Side-chain replacements in a minibinder against HigA

The starting design was a 68-residue helical minibinder that lay with its third helix across the killer suppression protein HigA from Streptomycetaceae. Its pose, like every structure and outcome described here, came from computation, and nothing was measured in the laboratory.

Target sequence: MDVWYADRKLRKICESEKDLRRTYGAPLAGKVGQRLRALEAAETLEDMRPPALGRCHELTGDREGCLSLHLNANWRLIFSPTEFAEDEQGGLDWSSVTSVTIEGIEDYH

Starting design: EYEEMEAVLDRMPPEERAELRRYIALYRRYGPDTPEGQRADREAVLVYFRWLLEQRKAERRRRARQRQ

Structure prediction before any mutation:
């Protein structure tokens, strides 16, 4: 898919393996890189469903409209569909999503 | 994650199966806090996801042929 970033600081960090390691440490930076490469390689968001790794799922509440990918027990990669269609029930049609925007990398304690 | 990868080894082409087994073994030997273990984890995840995308691509092509 096409991968965009919510802000320039986030983009600069995520596009640099060295900056990712400096910001998050080597293990977490490695997981971030894996998830970003998976999103880039997927044809649509549907490819991120289980059994794909990362337990990709839609968020609710104040994060409604976003999705989450697990990085480790505590950390998540948060992203949103840049463009999308609705399914027959008015929910997100994952197969319609060909572009995503990275919103953040967050500690979920 | 490793349980999911191990569950599909017998369905993979021999080259990918051997590659994934090697990276899983390296990760288990060196652990998550070493450069060797971190590289092995990265490579294992990539082998698995590449295989999974090919399976989903083949499934989509099969379903498209059946929609007549």
């Amino acid at each position: 898919m096409d991968v965009w970033y919510a802000d320039r600081k986030l983009r600069k960090i995520c596009e640099s393996e060295k900056d990712l390691r400096r910001t998050y440490g080597a293990p977490l930076a490695g997981k971030v890189g894996q998830r970003l490469r998976a999103l880039e390689a997927a044809e649509t968001l549907e490819d991120m469903r289980p059994p794909a790794l990362g337990r990709c799922h839609e968020l609710t509440g104040d994060r409604e409209g976003c999705l989450s990918l697990h990085l480790n027990a505590n950390w998540r990669l948060i992203f949103s569909p840049t463009e999308f269609a609705e399914d027959e029930q008015g929910g997100l049609d994952w197969s319609s999503v060909t572009s995503v925007t990275i919103e953040g990398i967050e500690d979920y304690h | 994650e490793y349980e999911e990868m191990e569950a599909v080894l017998d369905r993979m082409p021999p080259e990918e199966r051997a590659e994934l087994r090697r990276y899983i073994a390296l990760y288990r030997r060196y652990g998550p806090d070493t450069p060797e273990g971190q590289r092995a984890d990265r490579e294992a995840v990539l082998v698995y996801f590449r295989w999974l995308l090919e399976q989903r691509k083949a499934e989509r092509r099969r379903r498209a042929r059946q929609r007549q």

Early in the third helix, binder Q38 rested on target A26 and P27, while binder D41 formed a salt bridge with target K31 and a hydrogen bond to target Q34. Binder E1 paired with target K31 and R35, and joined binder E4, M5, V45 and Y48 around target L53. Further along, binder F49, L52 and L53 covered an alanine-rich patch that included target A38, A41, A42 and A52. Binder R56 and R60 met an acidic region around target E43 and D47.

The first step, L to D at position 52, ranked better and gave the new working design. The leucine, on the third helix, had lain against target loop residues P51 and A52, which the aspartate only grazed. Binder R42 also ceased to sit close to the like charge of target R37, while binder L46 lost contact with that arginine and binder F49 with target M48. Reduced repulsion may have helped, but the contacts at position 52 did not themselves explain the gain.

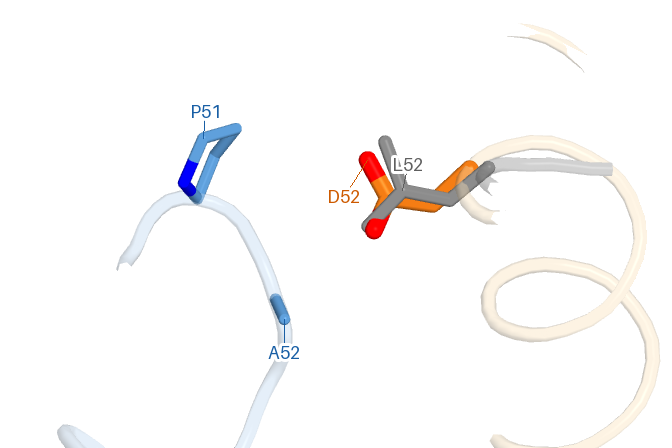
L to D at position 52 beside target P51 and A52, with the old side chain in gray, the new one in orange and target residues in blue. In every panel, a dashed line is a polar contact in that particular model; the discussion ignores those that don't recur across predictions.

Combining D to E at position 33 with L to H at position 53 ranked far worse. In the working design, binder loop residue D33 had lightly touched target P27, and binder L53 had done the same to target A41 and D47. The variant could not be placed reliably. A polar ring may have suited the alanine patch poorly, although the two replacements were not separated.

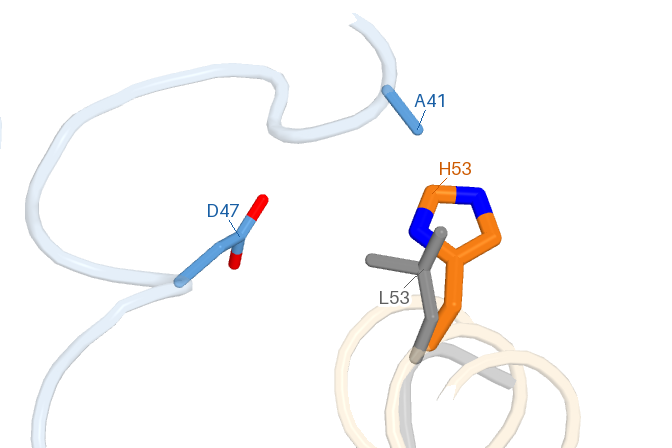
L to H at position 53, laid onto the earlier pose, with target A41 and D47.

On its own, L to R at position 53 also ranked far worse. An arginine might in principle have paired with target D47, but no dependable pose emerged. This suggested that a long, charged side chain was hard to accommodate beside target A41, even with an acid nearby.

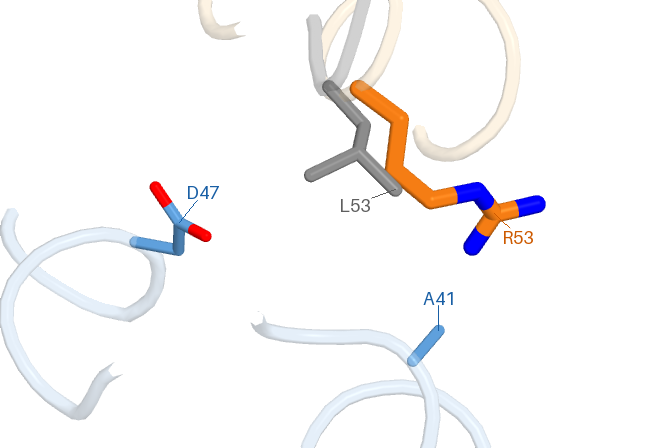
L to R at position 53, superimposed on the earlier pose near target A41 and D47.

The next step joined P to L at position 32 with Y to W at position 48, and ranked far worse. Binder P32, in a loop, had only brushed target P27, whereas binder Y48 had leaned on target L53 and hydrogen-bonded to the backbone of target P51. The variant had no convincing placement. Tryptophan is bulkier than tyrosine and lacks its hydroxyl, which offered one explanation, but removing the proline could also have altered the binder's loop.

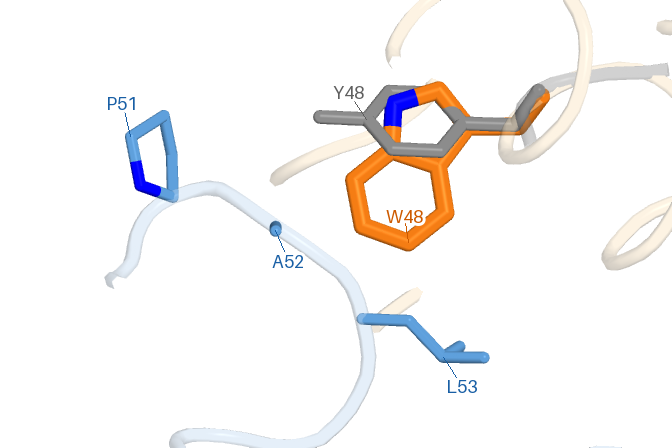
Y to W at position 48, with target P51, A52 and L53.

A variant carrying E to Q at position 43 and K to Y at position 57 ranked far worse. Binder position 43 made no lasting target contact in either form. Binder K57 had just reached target E43, but the tyrosine lay against target R63, C66 and I78 and hydrogen-bonded to target E106, with the binder in a different pose. These new contacts evidently did not make up for leaving the original arrangement, and neither replacement could be blamed alone.

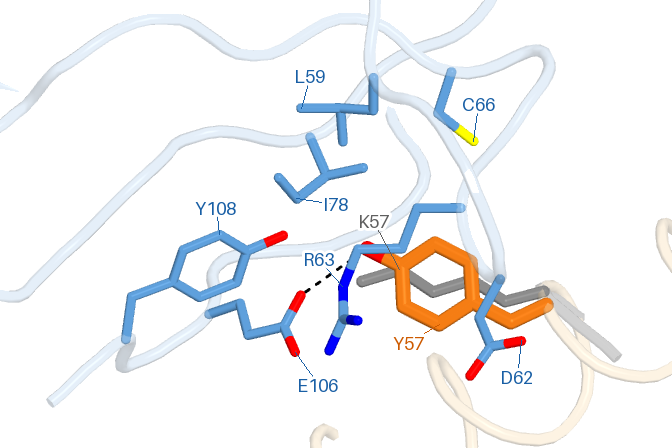
K to Y at position 57, with the old binder laid onto the new pose near target R63, C66, I78 and E106.

Changing E to D at position 1 ranked far worse. The glutamate had bridged target K31 and R35 while resting against target L53, and with aspartate the binder's location became uncertain. Because aspartate keeps the charge but is one methylene shorter, reach appeared to matter here.

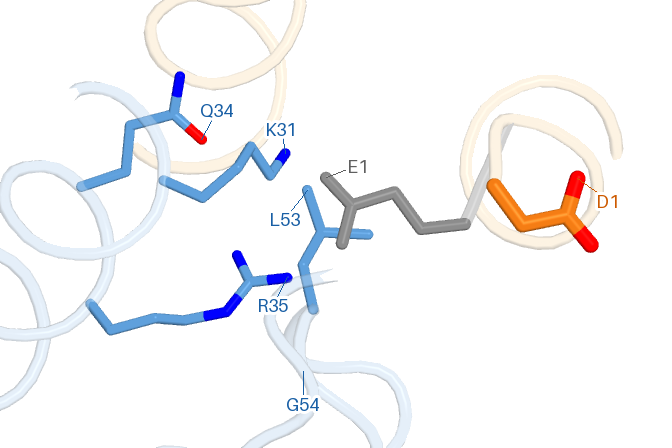
E to D at position 1, laid onto the earlier pose, with target K31, R35 and L53.

With F to T at position 49, the design ranked better, and the replacement was carried forward. The phenylalanine had covered target A38 and A41, whereas the threonine made only glancing contact with target L53. Meanwhile, the binder's own L53 settled against target A41. Removing the large ring may have let this leucine, one helical turn away, sit closer to the alanine patch.

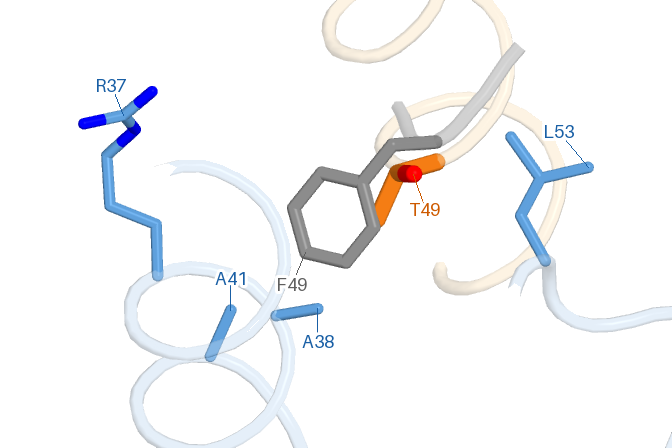
F to T at position 49, with target R37, A38, A41 and L53.

The replacement of K to R at position 57 ranked better and entered the working design. The lysine had by then no persistent target contact, and the arginine lightly touched target A41 and E43. Its broad, positive guanidinium group may have suited the acidic surroundings, though no salt bridge was seen and such faint contacts explained little.

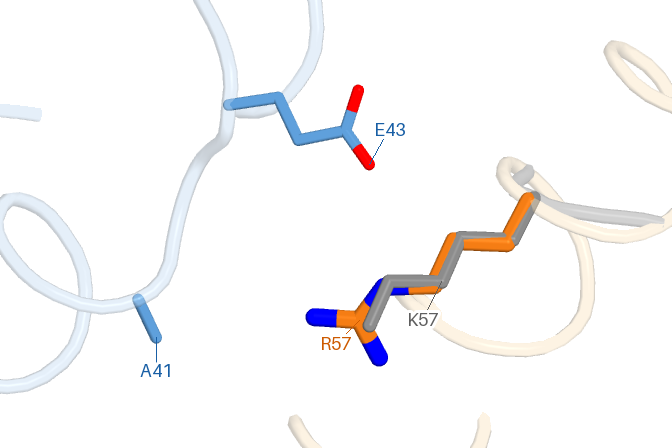
K to R at position 57 near target A41 and E43.

Together, R to S at position 42 and L to F at position 53 ranked better, and both were kept. Binder R42 had skimmed target Q34 and R37, whereas the serine sat against Q34 and hydrogen-bonded to it. At binder position 53, leucine had contacted target A41 and D47, and phenylalanine extended that coverage to target A38 and A42. Small alanine side chains leave room for a broad ring, so both changes were chemically plausible contributors, but this step could not divide the credit.

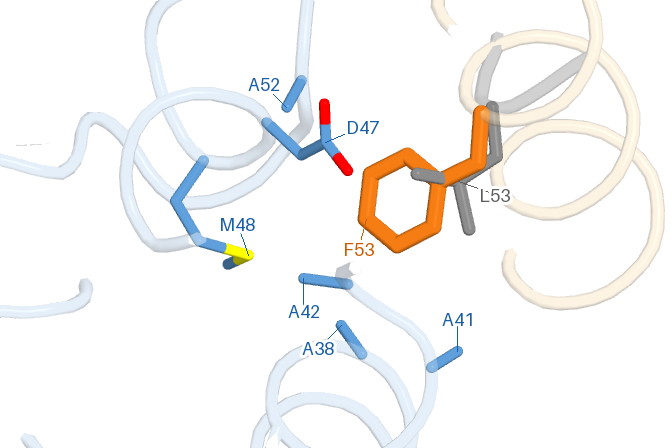
L to F at position 53, with target A38, A41, A42 and D47.

Lengthening D to E at position 52 ranked worse. The glutamate pressed against target P51, which the aspartate had hardly reached, and binder R56 gained a hydrogen bond to the backbone of target P50. These additions did not account for the decline. Since leucine had also made closer contact and ranked below aspartate, a short side chain seemed preferable beside this loop.

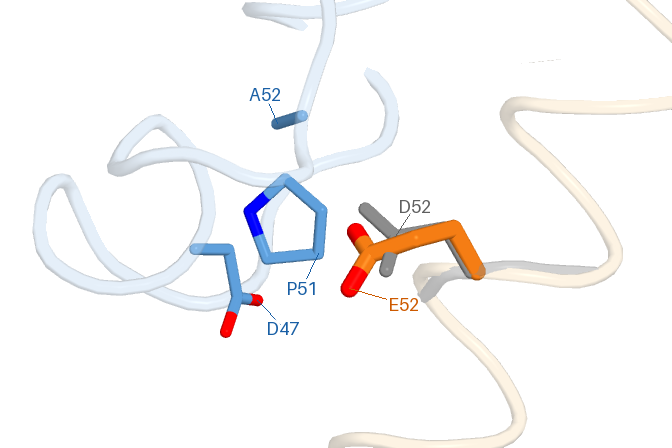
D to E at position 52, with target D47, P51 and A52.

A step from E to V at position 1 ranked far worse. Valine still lay against target L53 but could not form the salt bridges to target K31 and R35. Binder D41 also lost its bridge to K31, and binder Q38 left target A26 and P27. Elsewhere, binder E43 gained a salt bridge to target R37, binder L46 met the same arginine, and binder T49 met target A38. Those gains apparently could not replace the charge network around target K31.

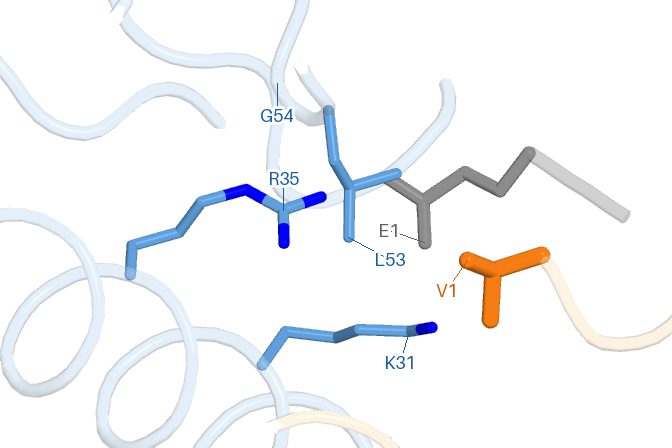
E to V at position 1, with target K31, R35, L53 and G54.

The ranking was about the same after L to E at position 46, so the working design kept its leucine. That residue had no regular target partner, while the glutamate formed a salt bridge with target R37. The attraction may have been offset by the cost of drawing both charges out of water.

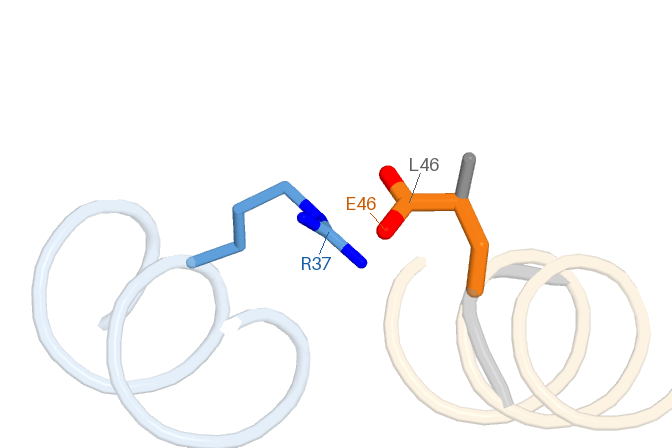
L to E at position 46 beside target R37.

Introducing D to R at position 41 alongside V to K at position 45 gave a design that ranked far worse. Binder D41 had engaged target K31 and Q34, and binder V45 had fitted against target Q34 and L53. No trustworthy pose remained. Two new positive charges near target K31 were probably unfavorable, although the lysine's share of the effect was unknown.

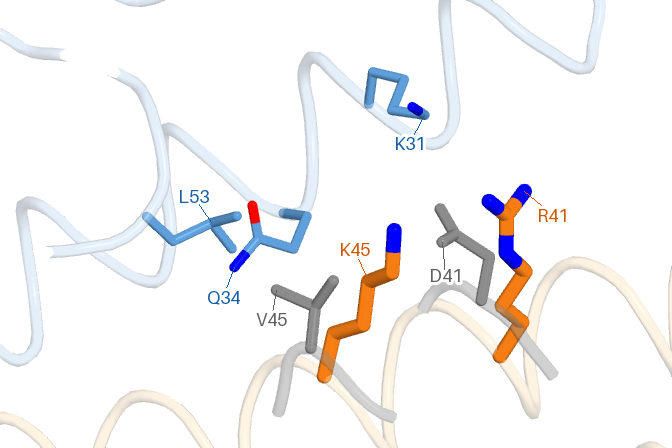
D to R at position 41 and V to K at position 45, with target K31, Q34 and L53.

Next, T to V at position 49 ranked far worse. Threonine had made only marginal contact with target A38 and L53, yet exchanging its hydroxyl for a methyl group left the complex poorly defined. The contacts did not explain so large an effect. With threonine ranking above both phenylalanine and the similarly sized valine, polarity may have mattered as well as size.

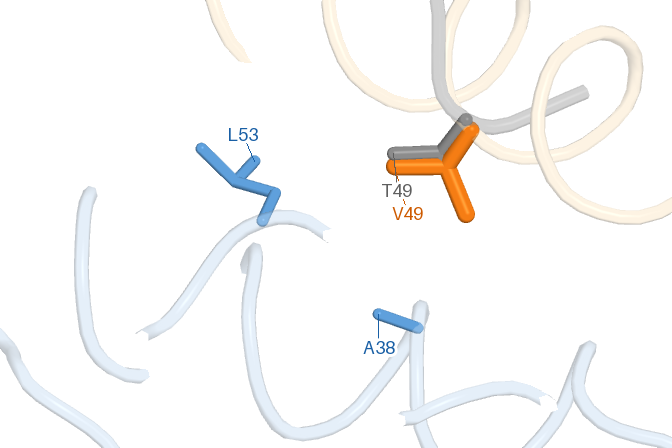
T to V at position 49 near target A38 and L53.

The variant with F to M at position 53 ranked worse. Methionine retained the contacts with target A41, A42 and D47 but not with A38, and binder S42 no longer lay snugly against target Q34. The narrow, flexible chain presumably covered the alanine patch less fully than the ring.

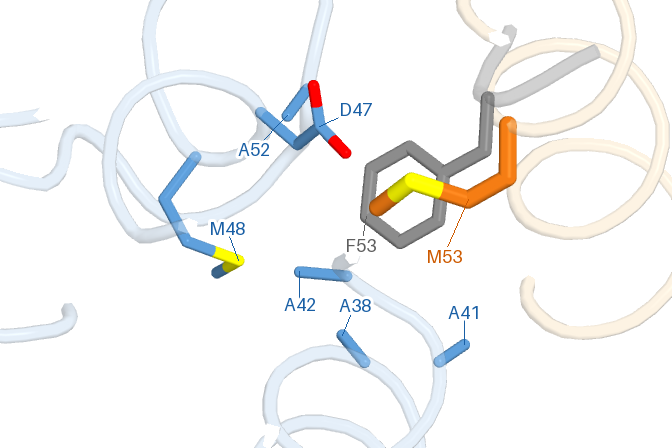
F to M at position 53, with target A38, A41, A42 and D47.

Made alone, D to R at position 41 ranked far worse. It removed the carboxylate that had paired with target K31 and hydrogen-bonded to target Q34, and the binder could not be positioned with confidence. This charge reversal was therefore damaging even with binder V45 intact, probably because it turned attraction to K31 into repulsion.

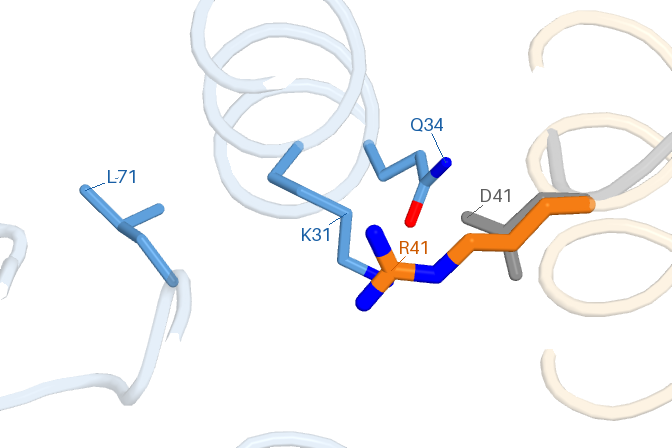
D to R at position 41, laid onto the earlier pose, with target K31, Q34 and L71.

Exchanging F to I at position 53 ranked far worse. Where the ring had spanned target A38, A41, A42 and D47, isoleucine yielded no credible pose. Hydrophobicity alone thus seemed insufficient. Isoleucine branches next to the backbone, unlike phenylalanine, leucine and methionine, and that shape may have fitted the patch poorly.

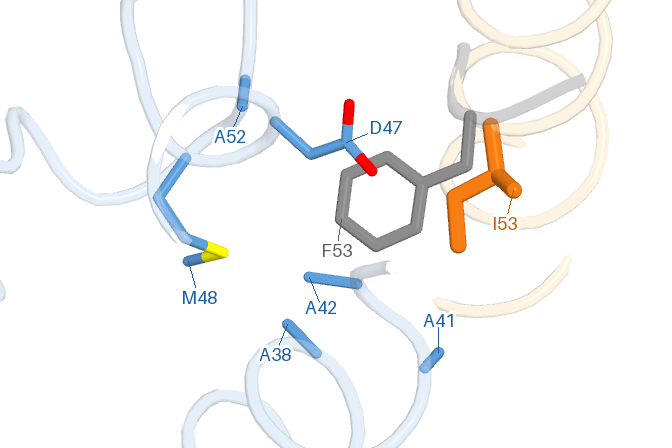
F to I at position 53, superimposed on the earlier pose near target A38, A41, A42 and D47.

The pairing of E to D at position 4 with L to V at position 46 ranked far worse. Binder E4, on the first helix, had only grazed target L53, and binder L46 had no stable target contact, so the interface gave little reason for the uncertain pose that followed. Both new residues favor helices less than those they replaced, and either or both may have unsettled the binder's fold.

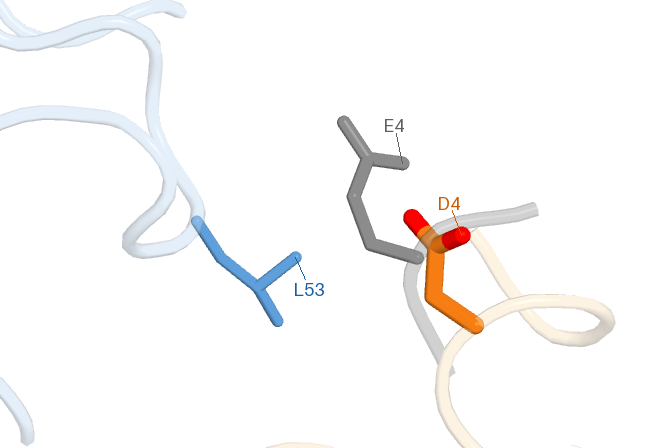
E to D at position 4 beside target L53.

With E to N at position 1, the design ranked far worse. Asparagine has neither the charge nor the length with which glutamate had engaged target K31 and R35, and no reliable complex was predicted. Taken with the aspartate and valine variants, this suggested that the position needed both properties.

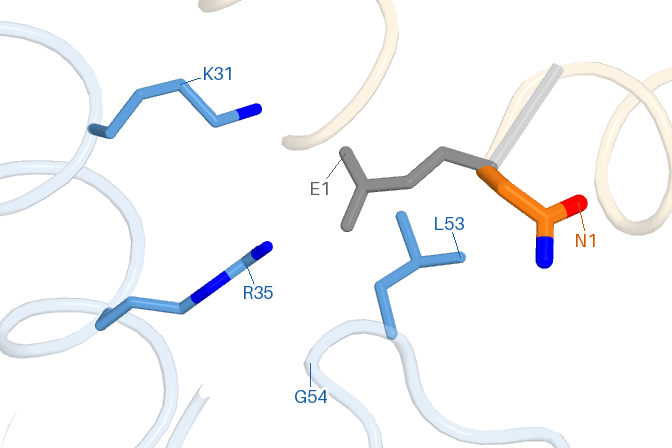
E to N at position 1, laid onto the earlier pose, with target K31, R35 and L53.

The best design overall ranked far better than the start and had a confidently predicted interface. It carried R to S at position 42, F to T at position 49, L to D at position 52, L to F at position 53 and K to R at position 57.

Final design: EYEEMEAVLDRMPPEERAELRRYIALYRRYGPDTPEGQRADSEAVLVYTRWDFEQRRAERRRRARQRQ

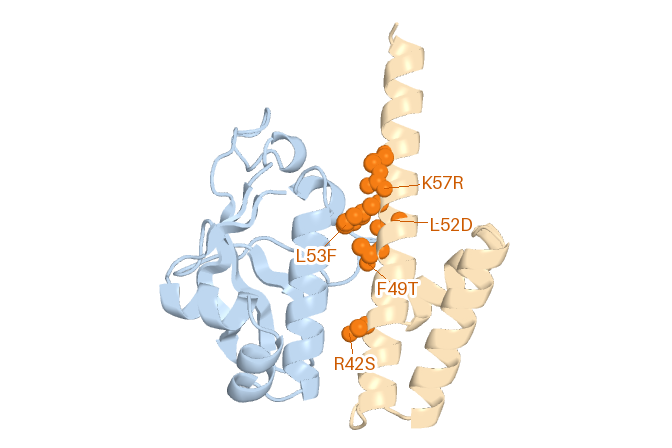
The whole final complex, with the target in pale blue, the binder in pale orange and side chains that differ from the start as orange spheres.

For this face of HigA, the predictions favored a binder with acids at one end of the interface, nonpolar contacts in the middle and arginines at the other end. Binder E1 and D41 met the basic region of target K31 and R35, with binder S42 sharing target Q34 and binder Q38 resting on target A26 and P27. Binder V45 and Y48 lay against target L53, though neither was varied alone. Binder F53 covered the alanine patch, where its ring was preferred to methionine and strongly preferred to isoleucine. Binder R56 and R60 engaged the region of target E43 and D47, and arginine was favored over lysine at binder position 57.

At binder positions 49 and 52, the predictions favored small polar side chains, threonine and aspartate respectively, even though they made little contact. They disfavored shortening or neutralizing binder E1, placing a positive charge at position 41 or 53, putting valine at position 49 and lengthening the acid at position 52. An added contact or salt bridge was not in itself enough to improve predicted binding.